# Designing a minibinder against an OsmC family peroxiredoxin

The target was an OsmC family peroxiredoxin from Alphaproteobacteria, possibly one domain of the full protein. Its site was mostly helical, with exposed nonpolar side chains bordered by arginines.

Target sequence: MTKSNDDGAPRPQALVAGDLDDAGALNGRAGASEFSIGGGRAAGANPYELLSASLAACTAMTIRFQARRRKFPLSHVEVAVSYHHGGDGGRDSFERSITLEGNLGDDERAQLMQAANMCPVGRTLGLSADIRTNDNVSGGPAASYDDDLSELSIPNIDPD

Starting binder, 87 residues: SPPSPRVLAVFERAMRLAAEQEEDEDGSGVYAFAYGIEIGDKVGLSSDEKRQLILVIAERLREDIDDEAELVALDEMTALWLAYVQN

Folding the sequences together gives this model.
Amino acid sequence: MTKSNDDGAPRPQALVAGDLDDAGALNGRAGASEFSIGGGRAAGANPYELLSASLAACTAMTIRFQARRRKFPLSHVEVAVSYHHGGDGGRDSFERSITLEGNLGDDERAQLMQAANMCPVGRTLGLSADIRTNDNVSGGPAASYDDDLSELSIPNIDPD
Amino acid sequence: SPPSPRVLAVFERAMRLAAEQEEDEDGSGVYAFAYGIEIGDKVGLSSDEKRQLILVIAERLREDIDDEAELVALDEMTALWLAYVQN
């Protein structure tokens, strides 16, 4: 009946998982969206396509919000993102190509292009980030050999 | 619960700077969120305080909205900034 206990742990924003005894691909979930990671028979996004899509989405959302807030006559927005490996110690880079369609004057276009820089994903990618790793051992055996009660009687733990 | 005085002080600074950036009586929401978090980081707001700040900014921006498309866009941006400051 109950699918899971919420033990207070933060919910991950993304999860990618797969069984390694299959020839299948890894499968992912980001928020409510499901996706496949590239490989196997089903084409999925590779991780750099996902990274580029994240920046493109954030940029487009920010531009659309600005246009709606300011009532600019933006009818269509496209954000294309390419990732480039820096190589030989150089920085990796992302190139954004933004298309704005509508009856927009020069000042309105400039304001929408400036709004693209107010996207928090762009801020994250432009700054250094730490990556911390934990070994999440769940459901493992409880056969700890430091649980050596062989020399002691059964613990007298008051159940109440 | 009510936002702390620290959060409200940052909010007021962010809204003022956003209004100046736009040179318009109605400050831009994109600048208010971004300036708010930049100031909040500099003064050392906790993640919970930054979450409160985003919600206060979103509430203020919502007061002026009577258009469904703008409300949807505000909710999307609010969720995006909440994800950014998530602890």
């Amino acid at each position: 009946m109950t699918k899971s206990n919420d033990d207070g742990a933060p919910r991950p924003q993304a999860l990618v998982a797969g069984d390694l005894d299959d020839a299948g691909a890894l499968n992912g979930r980001a928020g409510a969206s499901e996706f496949s990671i590239g490989g196997g028979r089903a084409a999925g996004a590779n991780p750099y396509e996902l990274l580029s899509a994240s920046l493109a989405a954030c940029t487009a959302m920010t531009i659309r919000f600005q246009a709606r807030r300011r009532k600019f006559p933006l009818s269509h927005v496209e954000v294309a993102v390419s990732y480039h490996h820096g190589g030989d110690g150089g920085r990796d880079s992302f190139e954004r190509s933004i298309t704005l369609e509508g009856n927009l004057g020069d000042d309105e276009r400039a304001q929408l292009m400036q709004a693209a820089n107010m996207c928090p994903v762009g801020r994250t990618l432009g700054l250094s980030a730490d990556i911390r790793t934990n070994d999440n051992v769940s459901g493992g055996p409880a056969a700890s050999y430091d649980d050596d009660l062989s020399e002691l009687s059964i613990p007298n733990i008051d159940p109440d | 619960s009510p936002p702390s005085p620290r959060v409200l002080a940052v909010f007021e600074r962010a809204m003022r700077l956003a209004a100046e950036q736009e040179e318009d009586e109605d400050g831009s929401g994109v600048y208010a969120f971004a300036y708010g978090i930049e100031i909040g980081d500099k003064v050392g707001l906790s993640s919970d305080e930054k979450r409160q700040l985003i919600l206060v900014i979103a509430e203020r921006l919502r007061e002026d909205i009577d258009d469904e498309a703008e409300l949807v866009a505000l909710d999307e941006m609010t969720a995006l900034w909440l994800a950014y400051v998530q602890n």

All structures and binding effects described here were computed, and none was measured. Each variant was built on the best design so far, the incumbent, and compared with it. Mutations always refer to the binder.

## The charged rim

The variant combining Glu38Ile in helix 2 with Glu76Asp in helix 4 had lower predicted affinity than the starting design. Position 38 only grazed target Arg123 with either side chain, and Asp76 preserved the salt bridge to target Arg64. The contacts thus left the decline unexplained.

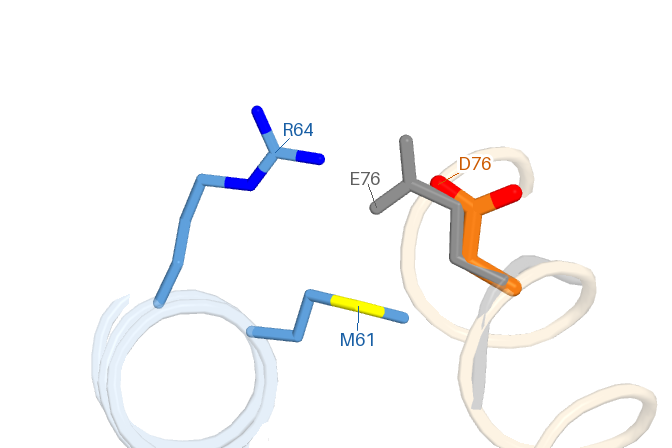
Glu76Asp beside target Met61 and Arg64, with the old side chain gray, the new one orange and target residues blue. Each close-up shows one of several predicted models, with close polar atoms joined by dashes; some don't hold up in repeat predictions, and the text doesn't count them.

Leu61Ile in helix 3 and Glu70Asp in helix 4, placed in the incumbent, shifted predicted binding favorably. Ile61 still rested against target Arg69, though without leucine's backbone hydrogen bond. Glu70 had formed salt bridges with target Arg69 and Lys71, whereas the shorter Asp70 paired with Arg68. Binder Ser28 also gained hydrogen bonds to target Arg69, so the benefit may have come from rearranging the rim. Both mutations were carried forward.

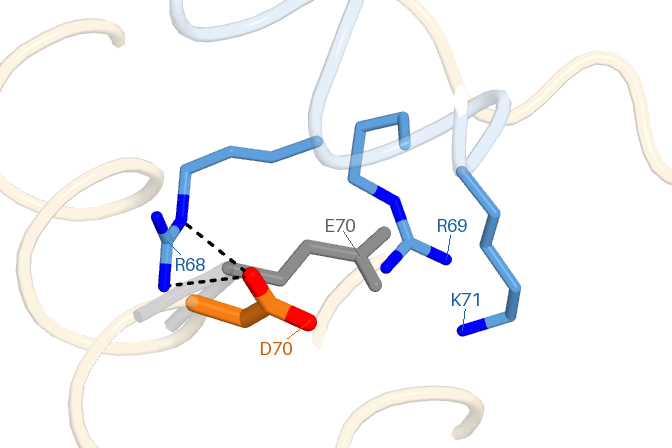
Glu70Asp with target Arg68, Arg69 and Lys71.

Carrying Ala34Arg in helix 2 and Ile61Met, the binder was essentially unchanged in modeled binding. Arg34 kept alanine's contact with target Met118 and hydrogen-bonded to the Asn117 backbone, but brought positive charge close to Arg123. Met61 touched target Phe65 as well as Arg69. Repulsion may have offset the added contacts, and the incumbent stayed.

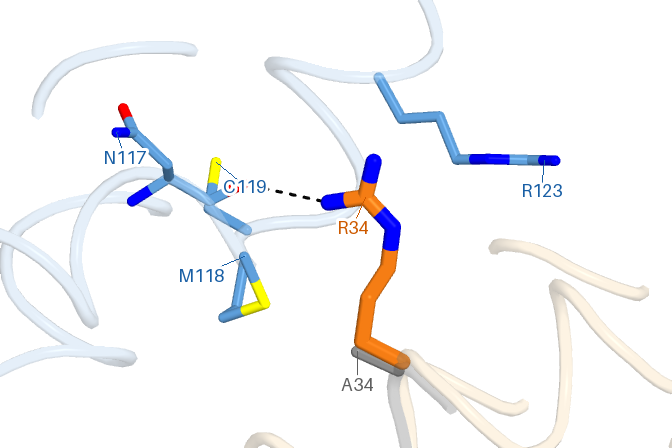
Ala34Arg among target Asn117, Met118, Cys119 and Arg123.

Asp24Tyr, in the loop after helix 1, was modeled with Leu74Phe in helix 4, and the pair appeared to impair binding. Asp24 had scarcely reached target Arg70; tyrosine lay against Arg69 and Arg70 and hydrogen-bonded to the former. Phe74, like leucine, contacted target Phe65. Binder Ser28 lost its bonds to target Arg69, suggesting that the added bulk displaced the loop.

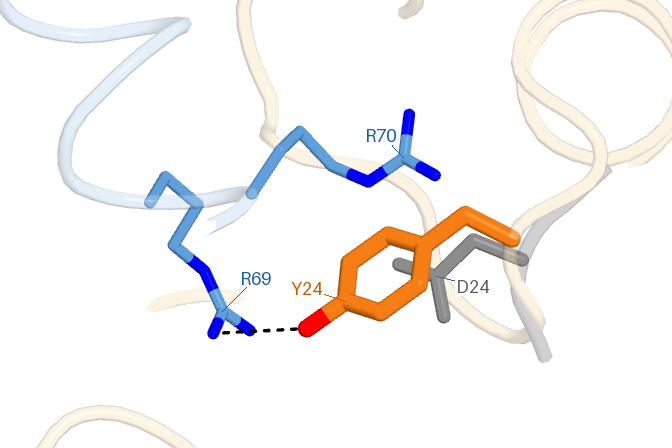
Asp24Tyr beside target Arg69 and Arg70.

## Helix 4 and the neighboring loops

The binder with Ala73Pro and Tyr84Ile, both in helix 4, was a weaker predicted hit than the incumbent. Pro73 made firmer contact with target Phe65 than alanine had, but proline lacks the amide hydrogen that sustains a helix. Ile84 still met target Pro120 while losing tyrosine's packing and hydrogen bond with Arg123. Either change could have been responsible.

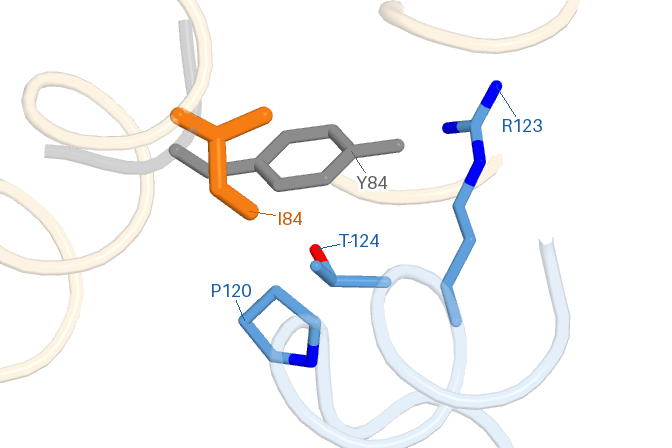
Tyr84Ile near target Pro120, Arg123 and Thr124.

Calculations indicated that Ile65Phe, in the loop before helix 4, together with Ala69Pro in that helix, disfavored complex formation. The new phenylalanine kept isoleucine's contact with target Arg69 and added the target's own Phe65, while position 69 remained marginal to target Arg68. Binder Ile61 lost its packing against target Arg69, perhaps crowded out by the ring.

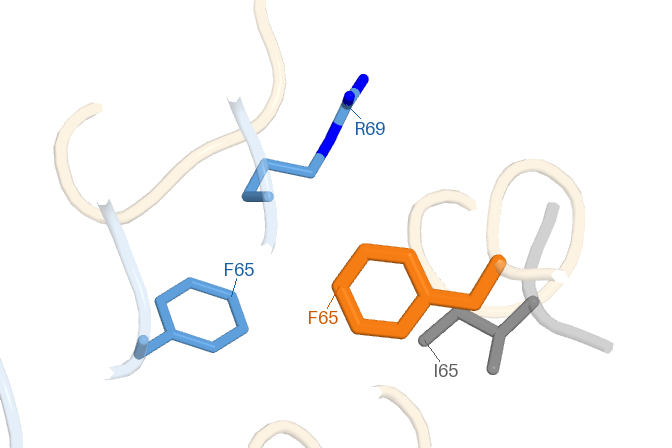
Binder Ile65Phe with target Phe65 and Arg69.

The variant with Glu22Tyr in helix 1 and Tyr31Glu in helix 2 had predicted affinity similar to the incumbent's and was not adopted. Position 22 gave up hydrogen bonds to target Gln66 and Arg70 and settled against Gln111. Glu31 retained tyrosine's contact with target Met118 and formed its own bond to Gln66, possibly compensating.

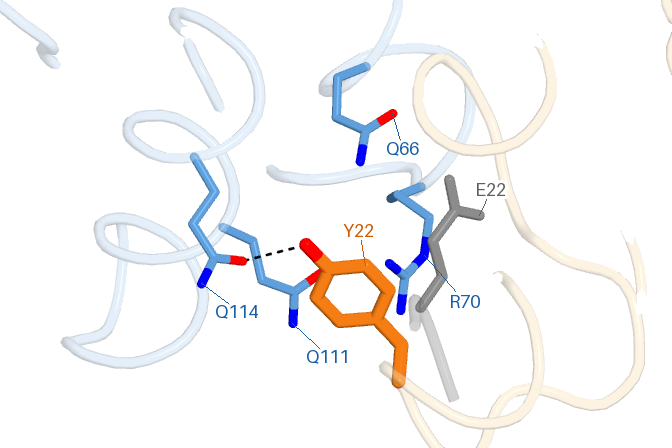
Glu22Tyr among target Gln66, Arg70, Gln111 and Gln114.

Introducing Glu22Asp with Trp81Met in helix 4 moved computed binding unfavorably. Asp22 kept the hydrogen bond to target Gln66 and replaced a backbone bond to Arg70 with a salt bridge. Met81 still contacted target Pro120. The contacts offered no clear cause, although a flexible methionine may cover proline less well than tryptophan's flat ring.

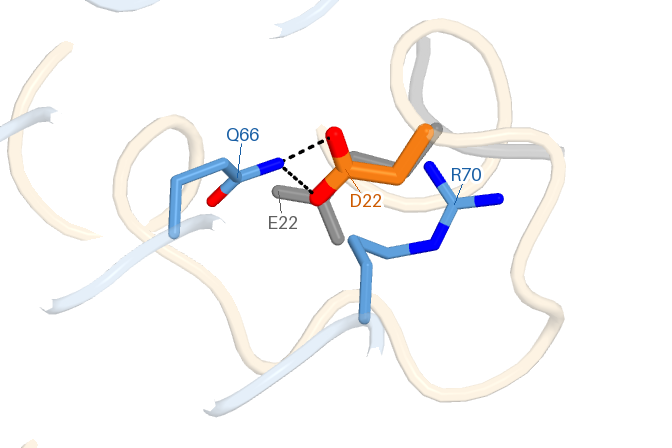
Glu22Asp beside target Gln66 and Arg70.

With Arg16Lys in helix 1 and Ala73Leu, the binder showed improved predicted binding. Neither residue at position 16 contacted the target consistently. Ala73 had only brushed target Phe65 and Arg68, whereas leucine packed against Arg64 and Arg68. Arginine's hydrocarbon stem can accept a nonpolar partner, making Leu73 the likelier contributor, though it was not tested alone. Both mutations joined the incumbent.

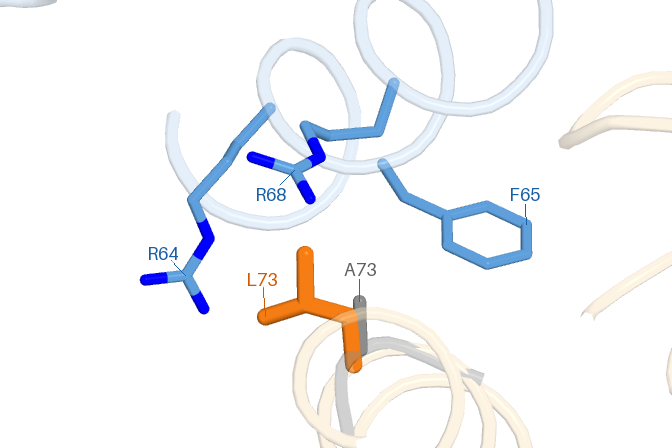
Ala73Leu with target Arg64, Phe65 and Arg68.

## Across the central face

Gln21Ala in helix 1, Asp24Ala, Val30Ala in helix 2 and Tyr84His were modeled together and appeared to enhance binding. The first two removed side chains that had hardly touched target Gln114 and Arg70, respectively. Ala30 surrendered valine's packing with target Thr62, Phe65, Gln66 and Met118 but retained the backbone bond to Gln66. His84 kept tyrosine's contacts with target Pro120 and Arg123, reached Thr124, and hydrogen-bonded to both Arg123 and Thr124.

Binder Glu22 also gained a salt bridge to target Arg70 and a backbone bond to Gln111. Smaller side chains may have let the binder seat differently, but no single mutation could be credited. All four were retained.

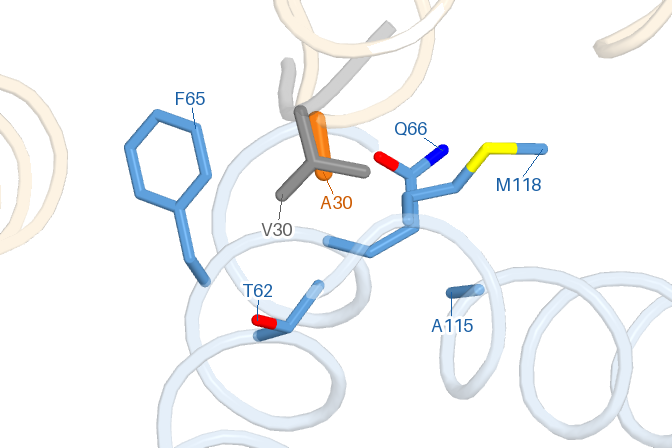
Val30Ala facing target Thr62, Phe65, Gln66, Ala115 and Met118.

The binder bearing Arg13Glu in helix 1 and Ile37Met in helix 2 was predicted to be comparable to the incumbent, which remained in place. Position 13 had no lasting target contact before or after. Met37 packed against target Arg123, which isoleucine had only skimmed, but binder Ile61 lost contact with target Phe65.

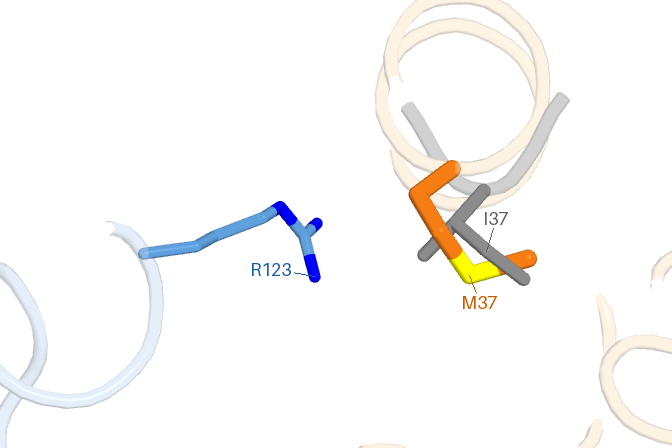
Ile37Met beside target Arg123.

By calculation, Glu22Phe with Asp70Trp made complex formation less favorable. Phe22 lay against target Arg70 and Gln111 without glutamate's salt bridge or hydrogen bonds. Trp70 spread over target Phe65, Arg68 and Arg69 but forfeited the salt bridge to Arg68. Aromatic packing apparently did not repay the loss of two acids at a positively charged rim.

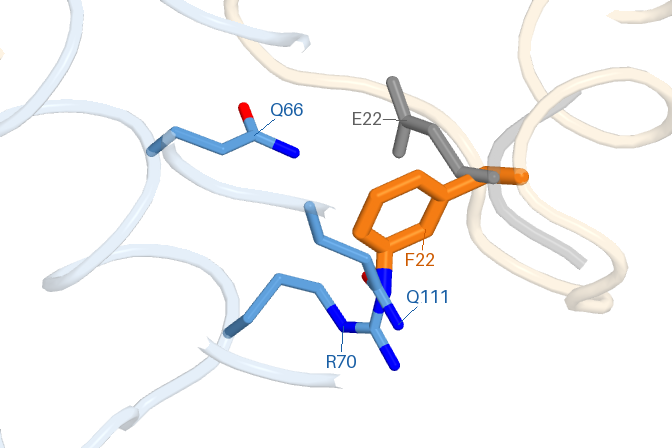
Glu22Phe with target Gln66, Arg70 and Gln111, the old binder superimposed on the new pose.

For the variant with Ile65Gln and Glu76Asn, predicted affinity was about the same, and neither mutation was kept. Gln65 largely relinquished isoleucine's packing against target Arg69. Asn76 lost the salt bridge to target Arg64 and barely reached Met61. These contacts seemed dispensable, although new ones, from binder Ser28 to target Arg69 and binder Leu73 to target Phe65, may have compensated.

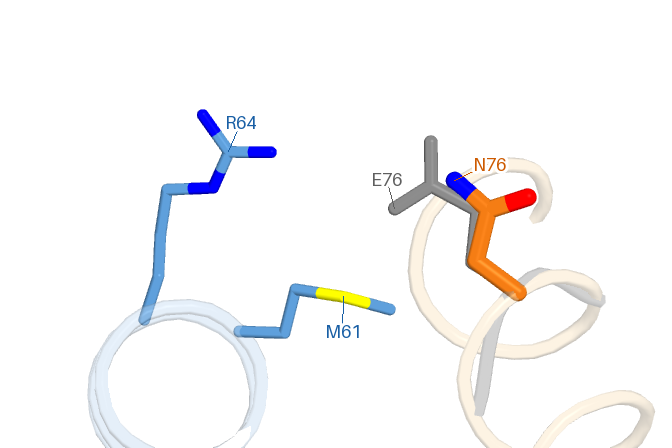
Glu76Asn near target Met61 and Arg64.

## The flanks of the nonpolar patch

Placed in the incumbent, Ala30Asp and His84Phe shifted predicted binding sharply for the worse. Asp30 kept the backbone bond to target Gln66 and contacted Thr62, but put a charge beside nonpolar surface, where shedding water is costly. Phe84 still packed against target Pro120 and Arg123, yet lost Thr124 and both of histidine's hydrogen bonds. Binder Asp41 also lost its salt bridge to target Arg123. Both mutations plausibly contributed.

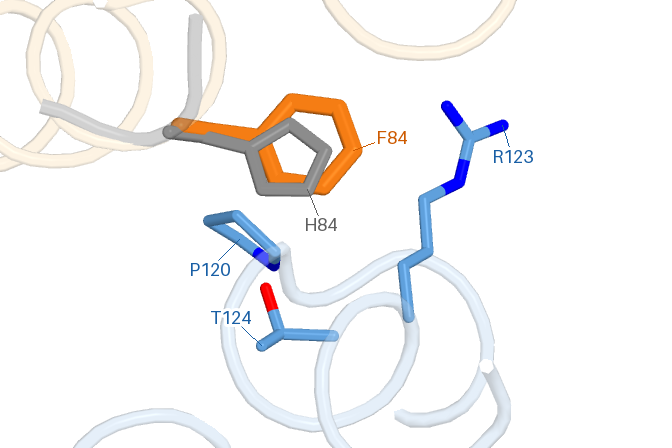
His84Phe with target Pro120, Arg123 and Thr124.

Carrying Gly27Glu, in the loop before helix 2, and Ile61Val, the binder was impaired in modeled binding. Glu27 formed salt bridges with target Arg70 and Lys71 where glycine had made almost no contact, but binder Glu22 lost its own bridge to Arg70. The shorter Val61 kept target Arg69 and lost Phe65. The acids may simply have competed while packing diminished.

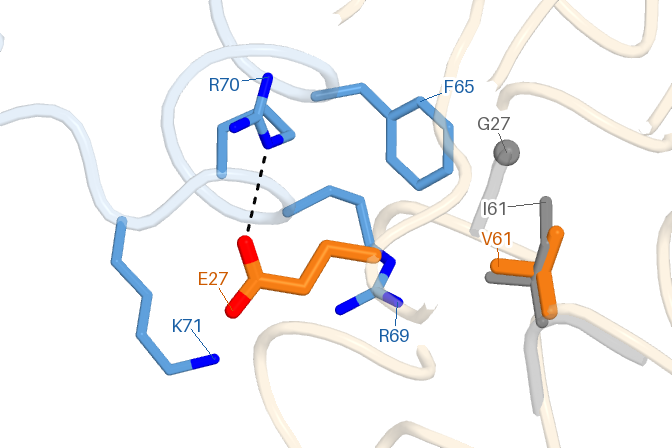
Ile61Val and Gly27Glu with target Phe65, Arg69, Arg70 and Lys71.

Glu22Tyr was modeled with Tyr31Leu, and the combination appeared to weaken binding greatly. Tyr22 hydrogen-bonded to target Gln66 but lost the Arg70 salt bridge and Gln111 backbone bond. Tyr31 had by now spanned target Gln66, Gln111, Gln114, Ala115 and Met118, bonding to the Gln111 backbone; leucine reached only the last three. Glu22Tyr had been tolerated alongside Glu31, hinting that position 31 needed a polar group, although the incumbent had since changed.

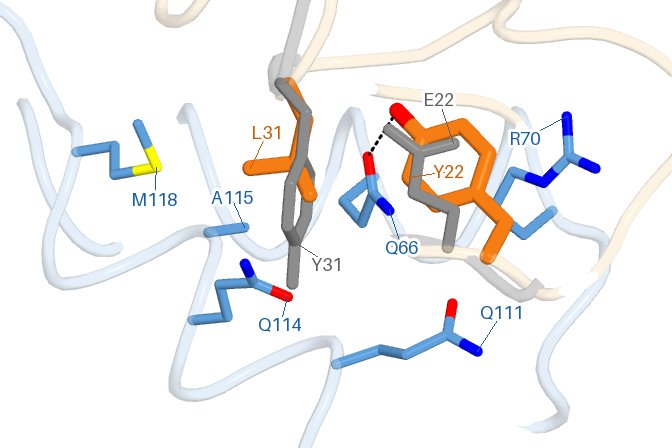
Tyr31Leu and Glu22Tyr among target Gln66, Arg70, Gln111, Gln114, Ala115 and Met118.

## What the target wants from a binder

The best design carried Arg16Lys, Gln21Ala, Asp24Ala, Val30Ala, Leu61Ile, Glu70Asp, Ala73Leu and Tyr84His. It was predicted to bind far better than the starting design, with a confidently modeled interface.

Final sequence: SPPSPRVLAVFERAMKLAAEAEEAEDGSGAYAFAYGIEIGDKVGLSSDEKRQLILVIAERIREDIDDEADLVLLDEMTALWLAHVQN

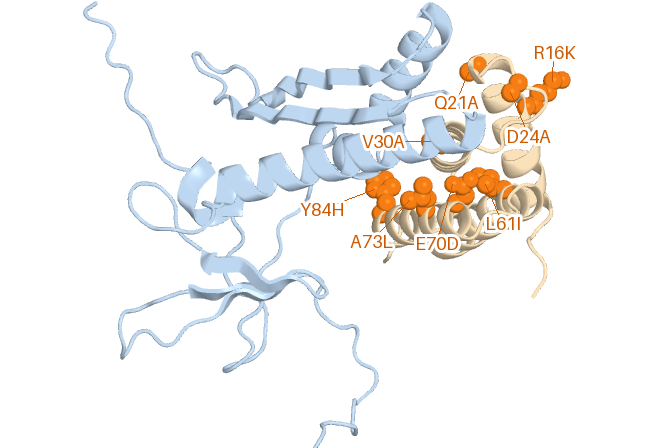
The final complex, with the target pale blue, the binder pale orange and side chains differing from the start as orange spheres.

The predictions favored a nonpolar center. Binder Ile61, Leu74 and Met77 covered target Phe65, binder Leu80 and Trp81 met target Pro120, and binder Tyr31, Ala34 and Tyr35 met target Met118. Binder Leu73 extended this packing onto the target's Arg64 and Arg68.

At the edges, the models favored side chains that both packed and hydrogen-bonded: Tyr31 toward target Gln111, and His84 toward target Arg123 and Thr124. Small, uncharged alanine suited position 30. Acids matched the target's arginines, notably binder Glu22 with Arg70, Asp70 with Arg68, and Glu38 and Asp41 with Arg123, though the bridge from Glu76 appeared optional.

Because mutations came in groups, the warnings remain inferences. The predictions argued against charge at position 30, purely nonpolar residues at 31 and 84, proline in helix 4, and aromatic bulk at 24, 65 or 70. Extra contacts often brought no predicted gain when existing ones were lost.